Mutations in a nanobody modelled against a bacterial glutaredoxin

A phenylalanine on one of the helices of this bacterial glutaredoxin, a small protein of the thiol redox family, was the most distinctive residue of the site studied here. The binder modelled against it was a nanobody of 126 residues. All structures and effects on binding described below came from computational prediction, and none was measured in a laboratory.

Target sequence: MQVLSYGTSWCAQTQLLRRLLDRLGVPYRYVDLETHPEVHPTLRFLTGGRLSHPVVYVGGEVLVEPTPAELERALWRRGYLWW

Starting nanobody sequence: QVQLQESGGGLVMTGGSLRLSCAVSGRTDSIISMAWFRQAPGKEREFVSGMFWSTGKTYSADSVKDRFTISRDKTKNTVYLQMNSLKPEDTAVYYCAALVPADDVTSKYSGFILYWGQGTQVTVSS

In silico complex, binder last:
């Protein structure tokens, strides 16, 4: 399943994680929370009601506001990176 | 398909305790997260406490985080909500919910499907 990246265009952390995915060559789908309000209930479920972002779904694992290192480790753990 | 059945609700005095249970059946191997929500009469449904299924990591709303604890029994596919130090404002219908990845056929952007139980009433009296 493709990686899902949830965030906003004005959030630097969202864009930082997108650049990391691009640099690592990992295909992903970006979902902007401002243009896709239909996903807000899902994000509220995952974030404890606050609609926190960025949120990244990595093949069965959900990362809430991950650091680049946490995202890279999850990608490795879930089999999206070669080694 | 995921089916959720809540139990354990009832009447309790202020300061009391109650434990809710949620039996989970169906395709439980795809669940990403389980959570409890509640809805008081005339109010919006609000998040209470949740758990990521694979890691067991929990997260709770600030209003309950020092009083309510979500837990699970993996062998019984059951999720619990231990509610302590109950207050009249905790009076609500409590719902168990599950978040499951969506099939690409059913959703392009949401990525997930929410399943809800039928709810169990909790009433806290003075």
């Amino acid at each position: 399943m493709q990686v899902l990246s949830y965030g906003t265009s004005w959030c630097a952390q969202t864009q930082l994680l997108r650049r990391l995915l691009d640099r690592l060559g990992v295909p992903y789908r970006y979902v902007d929370l401002e243009t896709h309000p239909e996903v807000h209930p899902t994000l509220r479920f995952l974030t404890g009601g606050r609609l926190s972002h960025p949120v990244v779904y990595v093949g069965g694992e959900v990362l809430v506001e991950p650091t680049p290192a946490e995202l890279e480790r999850a990608l490795w753990r879930r089999g999206y990176l070669w080694w | 398909q995921v089916q959720l059945q809540e139990s354990g609700g009832g009447l309790v005095m202020t300061g009391g305790s109650l434990r809710l249970s949620c039996a989970v059946s169906g395709r439980t191997d795809s669940i990403i997260s389980m959570a409890w929500f509640r809805q008081a009469p005339g109010k919006e449904r609000e998040f209470v406490s949740g758990m990521f299924w694979s890691t067991g990591k929990t997260y709770s709303a600030d209003s309950v985080k020092d009083r309510f604890t979500i837990s699970r029994d993996k062998t019984k596919n059951t999720v619990y909500l231990q509610m302590n130090s109950l207050k009249p404002e905790d009076t609500a219908v409590y719902y168990c919910a599950a978040l499951v990845p969506a099939d690409d056929v059913t959703s392009k952007y949401s990525g997930f499907i929410l399943y809800w139980g039928q709810g169990t009433q909790v009433t806290v009296s003075s």

Residues were numbered sequentially along each chain, without an antibody numbering scheme. In the starting model, the phenylalanine, target F45, was surrounded by nanobody S33 and A35 of CDR1, framework F37, and A97, L99 and L114 of CDR3. From CDR2, Y59 hydrogen-bonded to its backbone and F52 rested on target V62. CDR3 also extended to the target's strands, making backbone hydrogen bonds with Y6 and R29. Each mutant was built on the best design so far and compared with it.

The first mutant, G111->M in CDR3, left predicted binding unchanged. The glycine had only grazed target L4 and Y6, whereas methionine lay against Q2 and L4. Nanobody S110 lost its backbone hydrogen bond to target Y6, which may have offset the added packing, and the mutation was not kept.

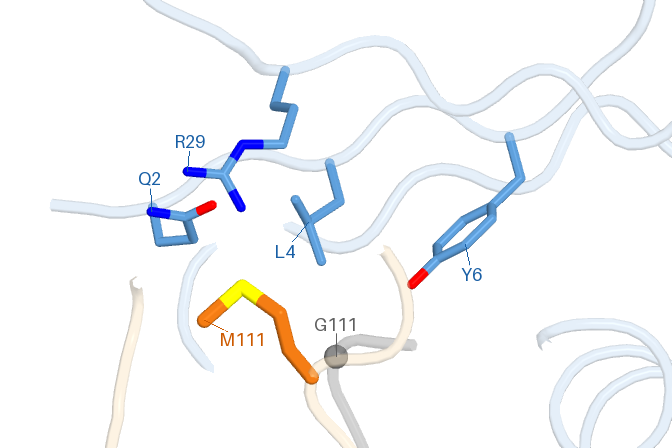
G111->M beside target Q2, L4, Y6 and R29, with the old side chain in gray, the new one in orange and target residues in blue. The close-ups each come from a single predicted structure, whose polar contacts are dashed; the text goes by what most predictions agree on, which may be fewer bonds.

The combination of A35->Y, F52->M, P101->M and S110->L ranked far worse. The original residues had lain against target F45, V62, Y57 (lightly) and Y6, respectively, but the mutant could not be placed reliably on the target. A tyrosine at position 35 might have crowded F45, although no single mutation could be blamed.

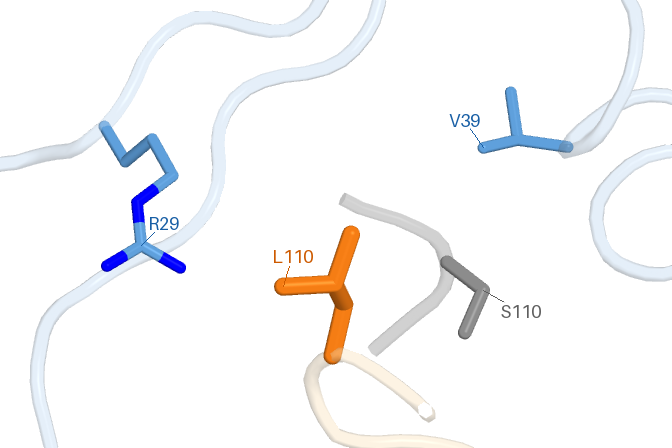
S110->L near target R29 and V39, with the mutant superimposed on the earlier design's pose.

On its own, F52->I in CDR2 was expected to reduce affinity sharply. The phenylalanine had covered target V62, and with isoleucine the model found no dependable binding arrangement. Isoleucine is also hydrophobic, but it is shorter and branches close to the backbone, so shape probably mattered here.

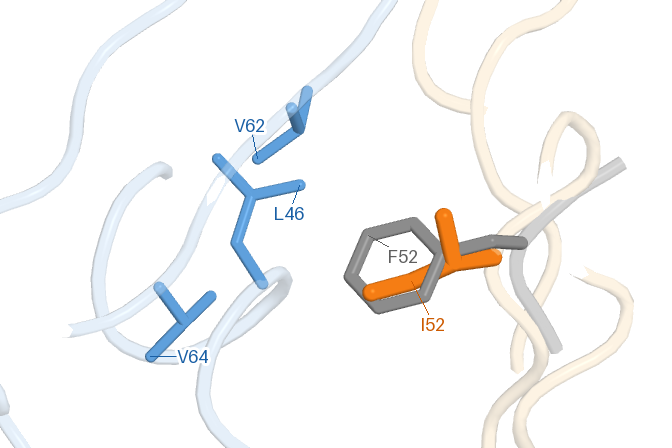
F52->I with target L46, V62 and V64.

P101->M in CDR3 was predicted to be tolerated. Methionine settled against target Y57, which proline had hardly reached, and nanobody Y59 picked up target T47. The added contacts brought no advantage, and the starting sequence remained the best design so far.

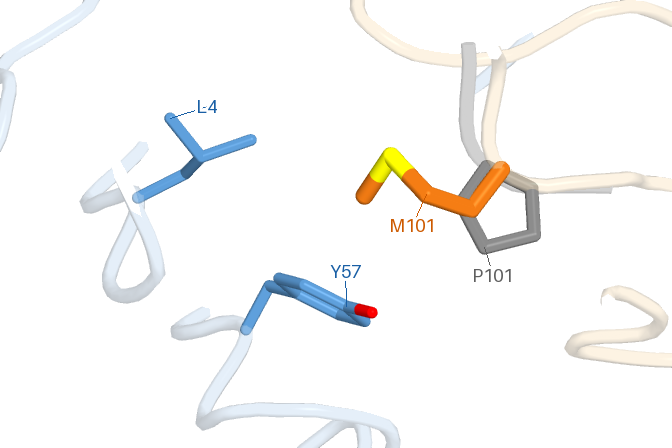
P101->M with target L4 and Y57.

With F52->L, the modelled interface deteriorated. Leucine held no stable contact in place of the ring on target V62, and nanobody I32 lost target G60. New contacts from nanobody S110 to V39 and from F112 to L4 did not compensate. Together with the isoleucine result, this suggested that the reach and flat face of an aromatic ring were needed at position 52.

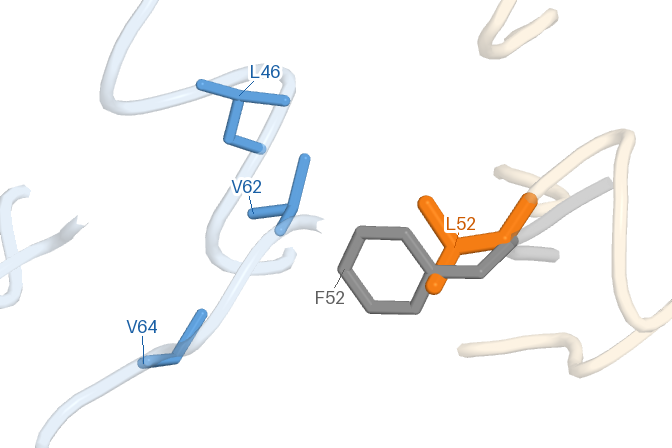
F52->L with target L46, V62 and V64.

L114->I in CDR3 was expected to enhance affinity. Leucine had contacted target F45, and isoleucine touched both F45 and P41, a turn earlier on the same helix. Elsewhere, nanobody F52 gained target L46, V105 gained L4, and T106 formed a backbone hydrogen bond with R29. The two side chains are isomers, so the earlier branch point probably fitted this nonpolar helix face better. This mutant became the best design so far.

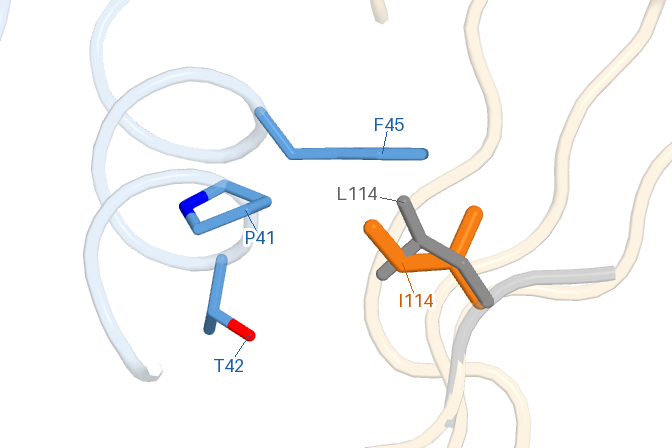
L114->I with target P41, T42 and F45.

Adding G111->P made no appreciable difference to predicted binding. Proline lay against target L4, which glycine had only brushed. Nanobody K108 gained target R29, and S110 exchanged its backbone hydrogen bond with Y6 for contact with V39 and a hydrogen bond to T42. The recently gained V105 and T106 contacts disappeared, so the loop seemed to have traded one set of interactions for another, and glycine stayed.

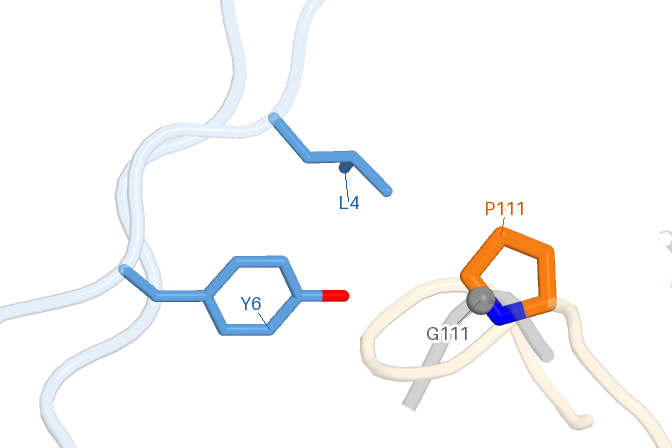
G111->P with target L4 and Y6.

A mutant carrying I32->V, S33->T, V105->P and S110->D ranked about the same and was set aside. In CDR1, the shorter valine kept target Y57 but lost G60 and V62, while threonine stayed on F45. In CDR3, proline gave up target L4, which nanobody F112 now touched, and the T106 hydrogen bond was lost. Aspartate replaced the backbone bond to target Y6 with contact to V39 and a hydrogen bond to T42. Gains and losses may have cancelled.

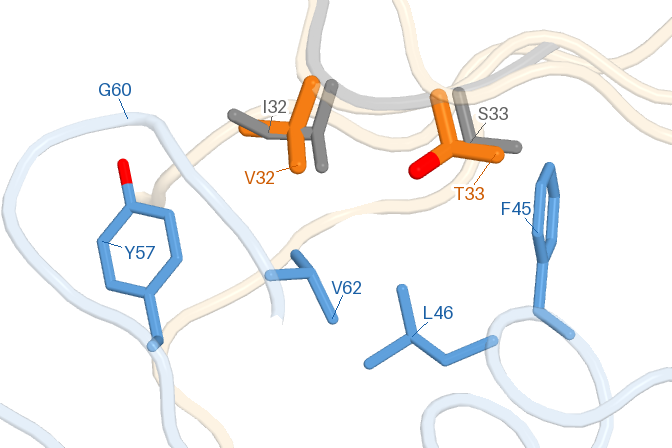
I32->V and S33->T with target F45, L46, Y57, G60 and V62.

Predicted binding was unchanged by the charge reversal K108->E in CDR3. Neither side chain engaged the target consistently, which probably explained why the charge mattered so little. Nanobody V105 lost target L4, and the mutation was not adopted.

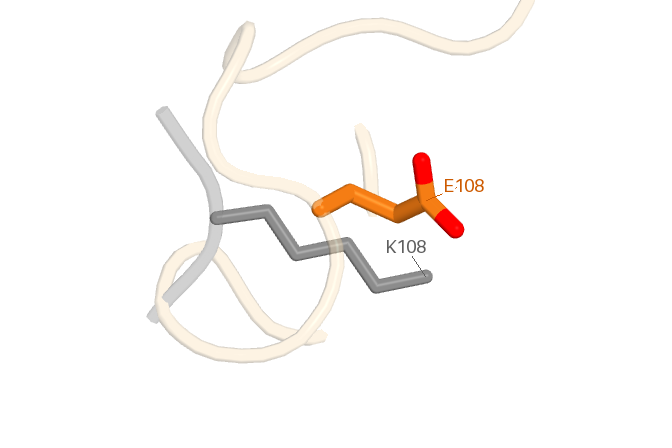
K108->E, with no target residue close enough to be drawn.

When S33->A, P101->L, K108->E and I113->E were introduced together, the modelled interface improved. Alanine remained against target F45, where a methyl group plausibly suited the ring better than a hydroxyl. Leucine, like proline, only skimmed target Y57, and position 113 had no lasting contact before or after. E108 made a backbone hydrogen bond with target R29, although that mutation alone had been neutral. Nanobody F112 gained target L4, while I32 lost G60 and the V105 and T106 contacts disappeared. The contacts did not reveal which mutation was responsible, and all four passed into the new best design so far.

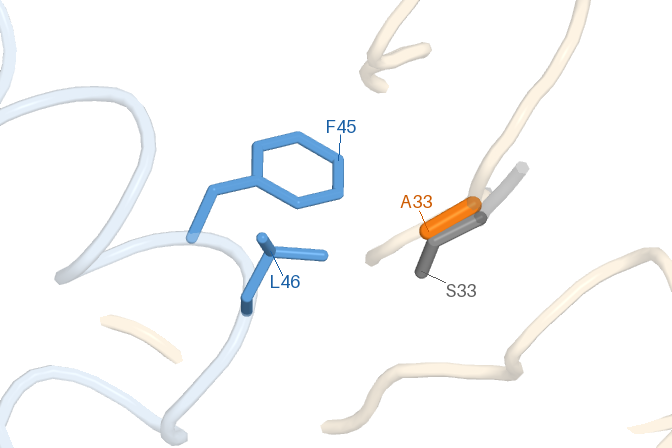
S33->A with target F45 and L46.

In this background, G111->P was predicted to be advantageous. Glycine had held no regular contact, whereas proline rested on target L4. Nanobody Y109 gained a backbone hydrogen bond with target Y6, and S110 reached V39. Proline restricts the backbone and may have steadied the loop against the strands. Its earlier neutral result indicated that the benefit depended on the surrounding sequence. It was carried forward in the best design so far.

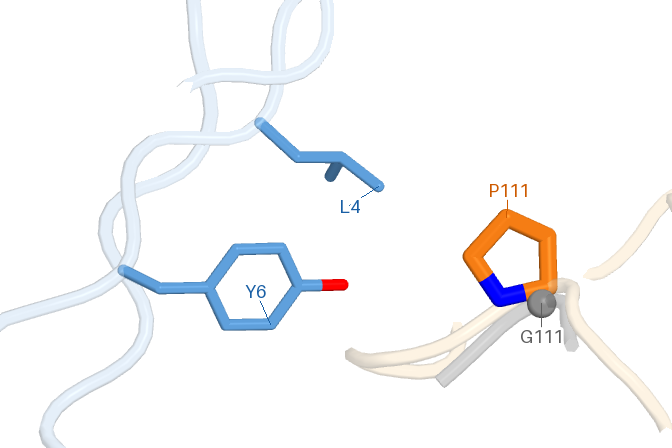
G111->P with target L4 and Y6.

A33->L in CDR1 was predicted to be severely damaging. Leucine still touched target F45, but nanobody F52 and Y59 both lost their packing on L46, and I32 lost Y57, despite a new hydrogen bond from Y59 to the L46 backbone. Serine, threonine and alanine had all been accommodated at this position, so the larger leucine probably wedged its neighbours away from the target.

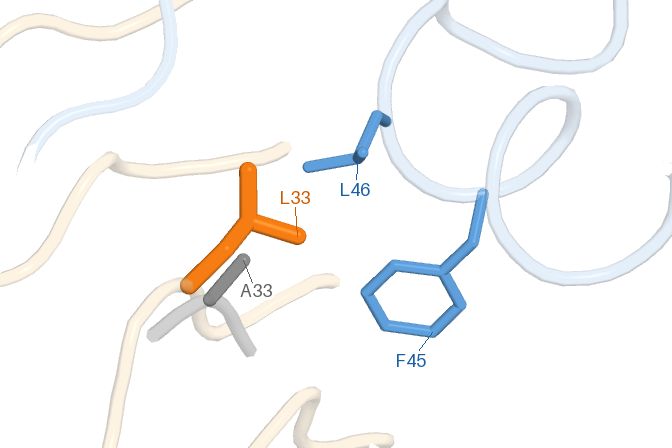
A33->L with target F45 and L46.

P111->V ranked level with the best design so far, which kept its proline. Valine made only glancing contact with target Q2 and L4, and the Y109 hydrogen bond to Y6 and the S110 contact with V39 were lost. These interactions therefore appeared dispensable, and could not fully explain the earlier gain from proline.

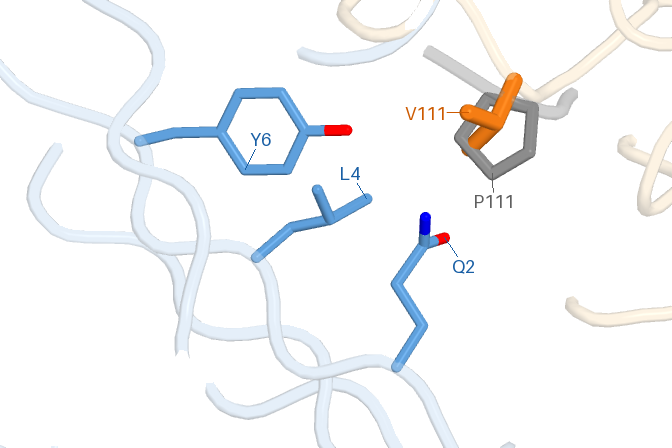
P111->V with target Q2, L4 and Y6.

The neighbouring mutation S110->V was not expected to alter affinity. Valine lay against target V39 just as serine had, suggesting that the hydroxyl contributed little in this design. Serine was retained.

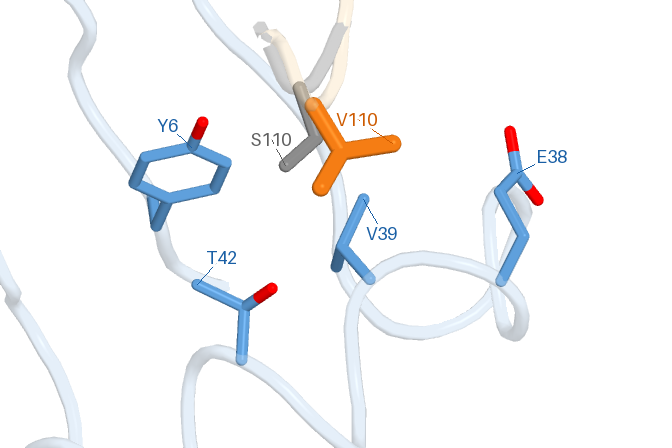
S110->V with target Y6, E38, V39 and T42.

Predicted binding was greatly reduced by Y59->S in CDR2. Tyrosine had lain across target L46, T47 and G48 while hydrogen-bonding to the F45 backbone, whereas serine scarcely reached G48. Nanobody I32, S110 and F112 also lost their contacts with target Y57, V39 and L4, respectively. Serine has a hydroxyl too, but evidently lacked the ring that both covered the end of the helix and carried that group to the backbone.

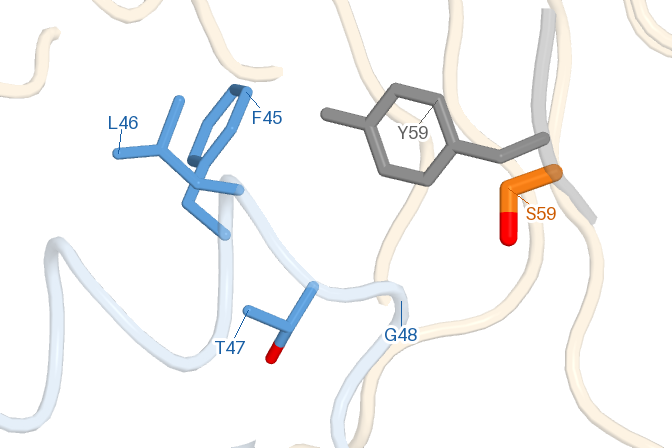
Y59->S with target F45, L46, T47 and G48.

The mutant combining A33->S, L101->P, S107->P and S110->D ranked much worse. Serine stayed on target F45, P101 only grazed M1 and Y57, and position 107 remained without a stable contact. Aspartate kept target V39 and added a hydrogen bond to T42, while nanobody Y109 lost its bond to Y6. These modest shifts did not account for so large a fall. Reversing two mutations from an earlier improvement, or constraining the loop at position 107, may have contributed, but neither was isolated.

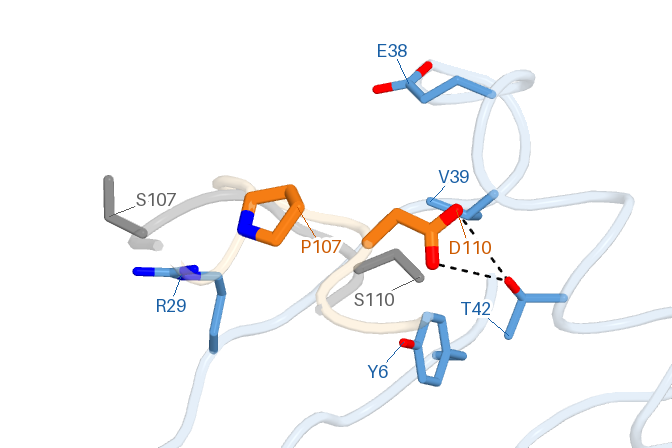
S110->D and S107->P with target Y6, R29, E38, V39 and T42.

S54->T in CDR2 was predicted to be tolerated. Serine had been in marginal contact with target G60 and E61, and threonine formed a hydrogen bond to the G60 backbone. A bond at the rim of an interface competes with water, which may be why it brought no gain, and the mutation was not kept.

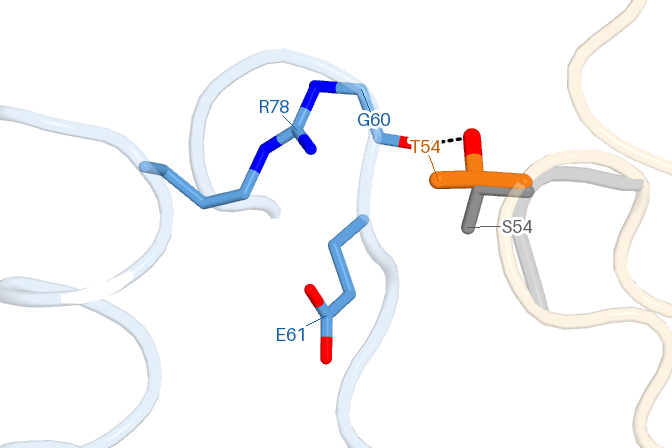
S54->T with target G60, E61 and R78.

The best design overall carried S33->A, P101->L, K108->E, G111->P, I113->E and L114->I. It ranked far better than the starting nanobody, and its interface was predicted with confidence.

Final nanobody sequence: QVQLQESGGGLVMTGGSLRLSCAVSGRTDSIIAMAWFRQAPGKEREFVSGMFWSTGKTYSADSVKDRFTISRDKTKNTVYLQMNSLKPEDTAVYYCAALVLADDVTSEYSPFEIYWGQGTQVTVSS

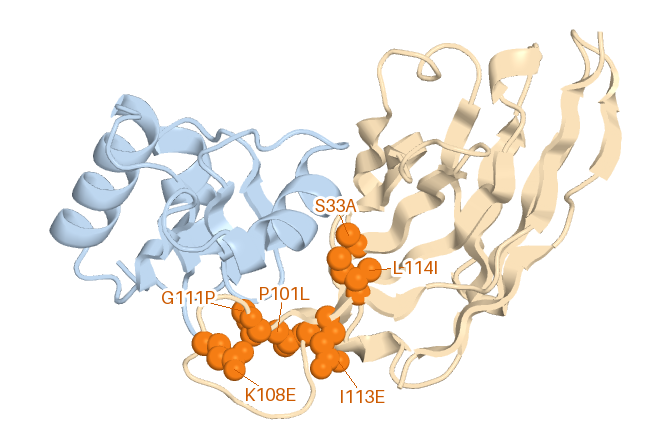
The final complex, with the target in pale blue, the nanobody in pale orange and side chains that differ from the start as orange spheres.

Taken together, the predictions favoured a close, mostly nonpolar enclosure of target F45, formed by nanobody A33, A35, F37, A97, L99 and I114. Position 33 suited a small side chain, and position 114 preferred isoleucine, which also reached target P41. Two aromatic residues flanked this enclosure: F52 on target L46 and V62, and Y59 on L46 to G48 with its hydrogen bond to the F45 backbone. In CDR3, Y109 and F112 covered the target's strands in the final model, although neither was varied, and proline at position 111 helped in one background. Positions 54, 108 and 110 were permissive. The predictions argued against bulk at position 33, against smaller non-aromatic residues at positions 52 and 59, and against assuming that an extra peripheral contact would strengthen binding.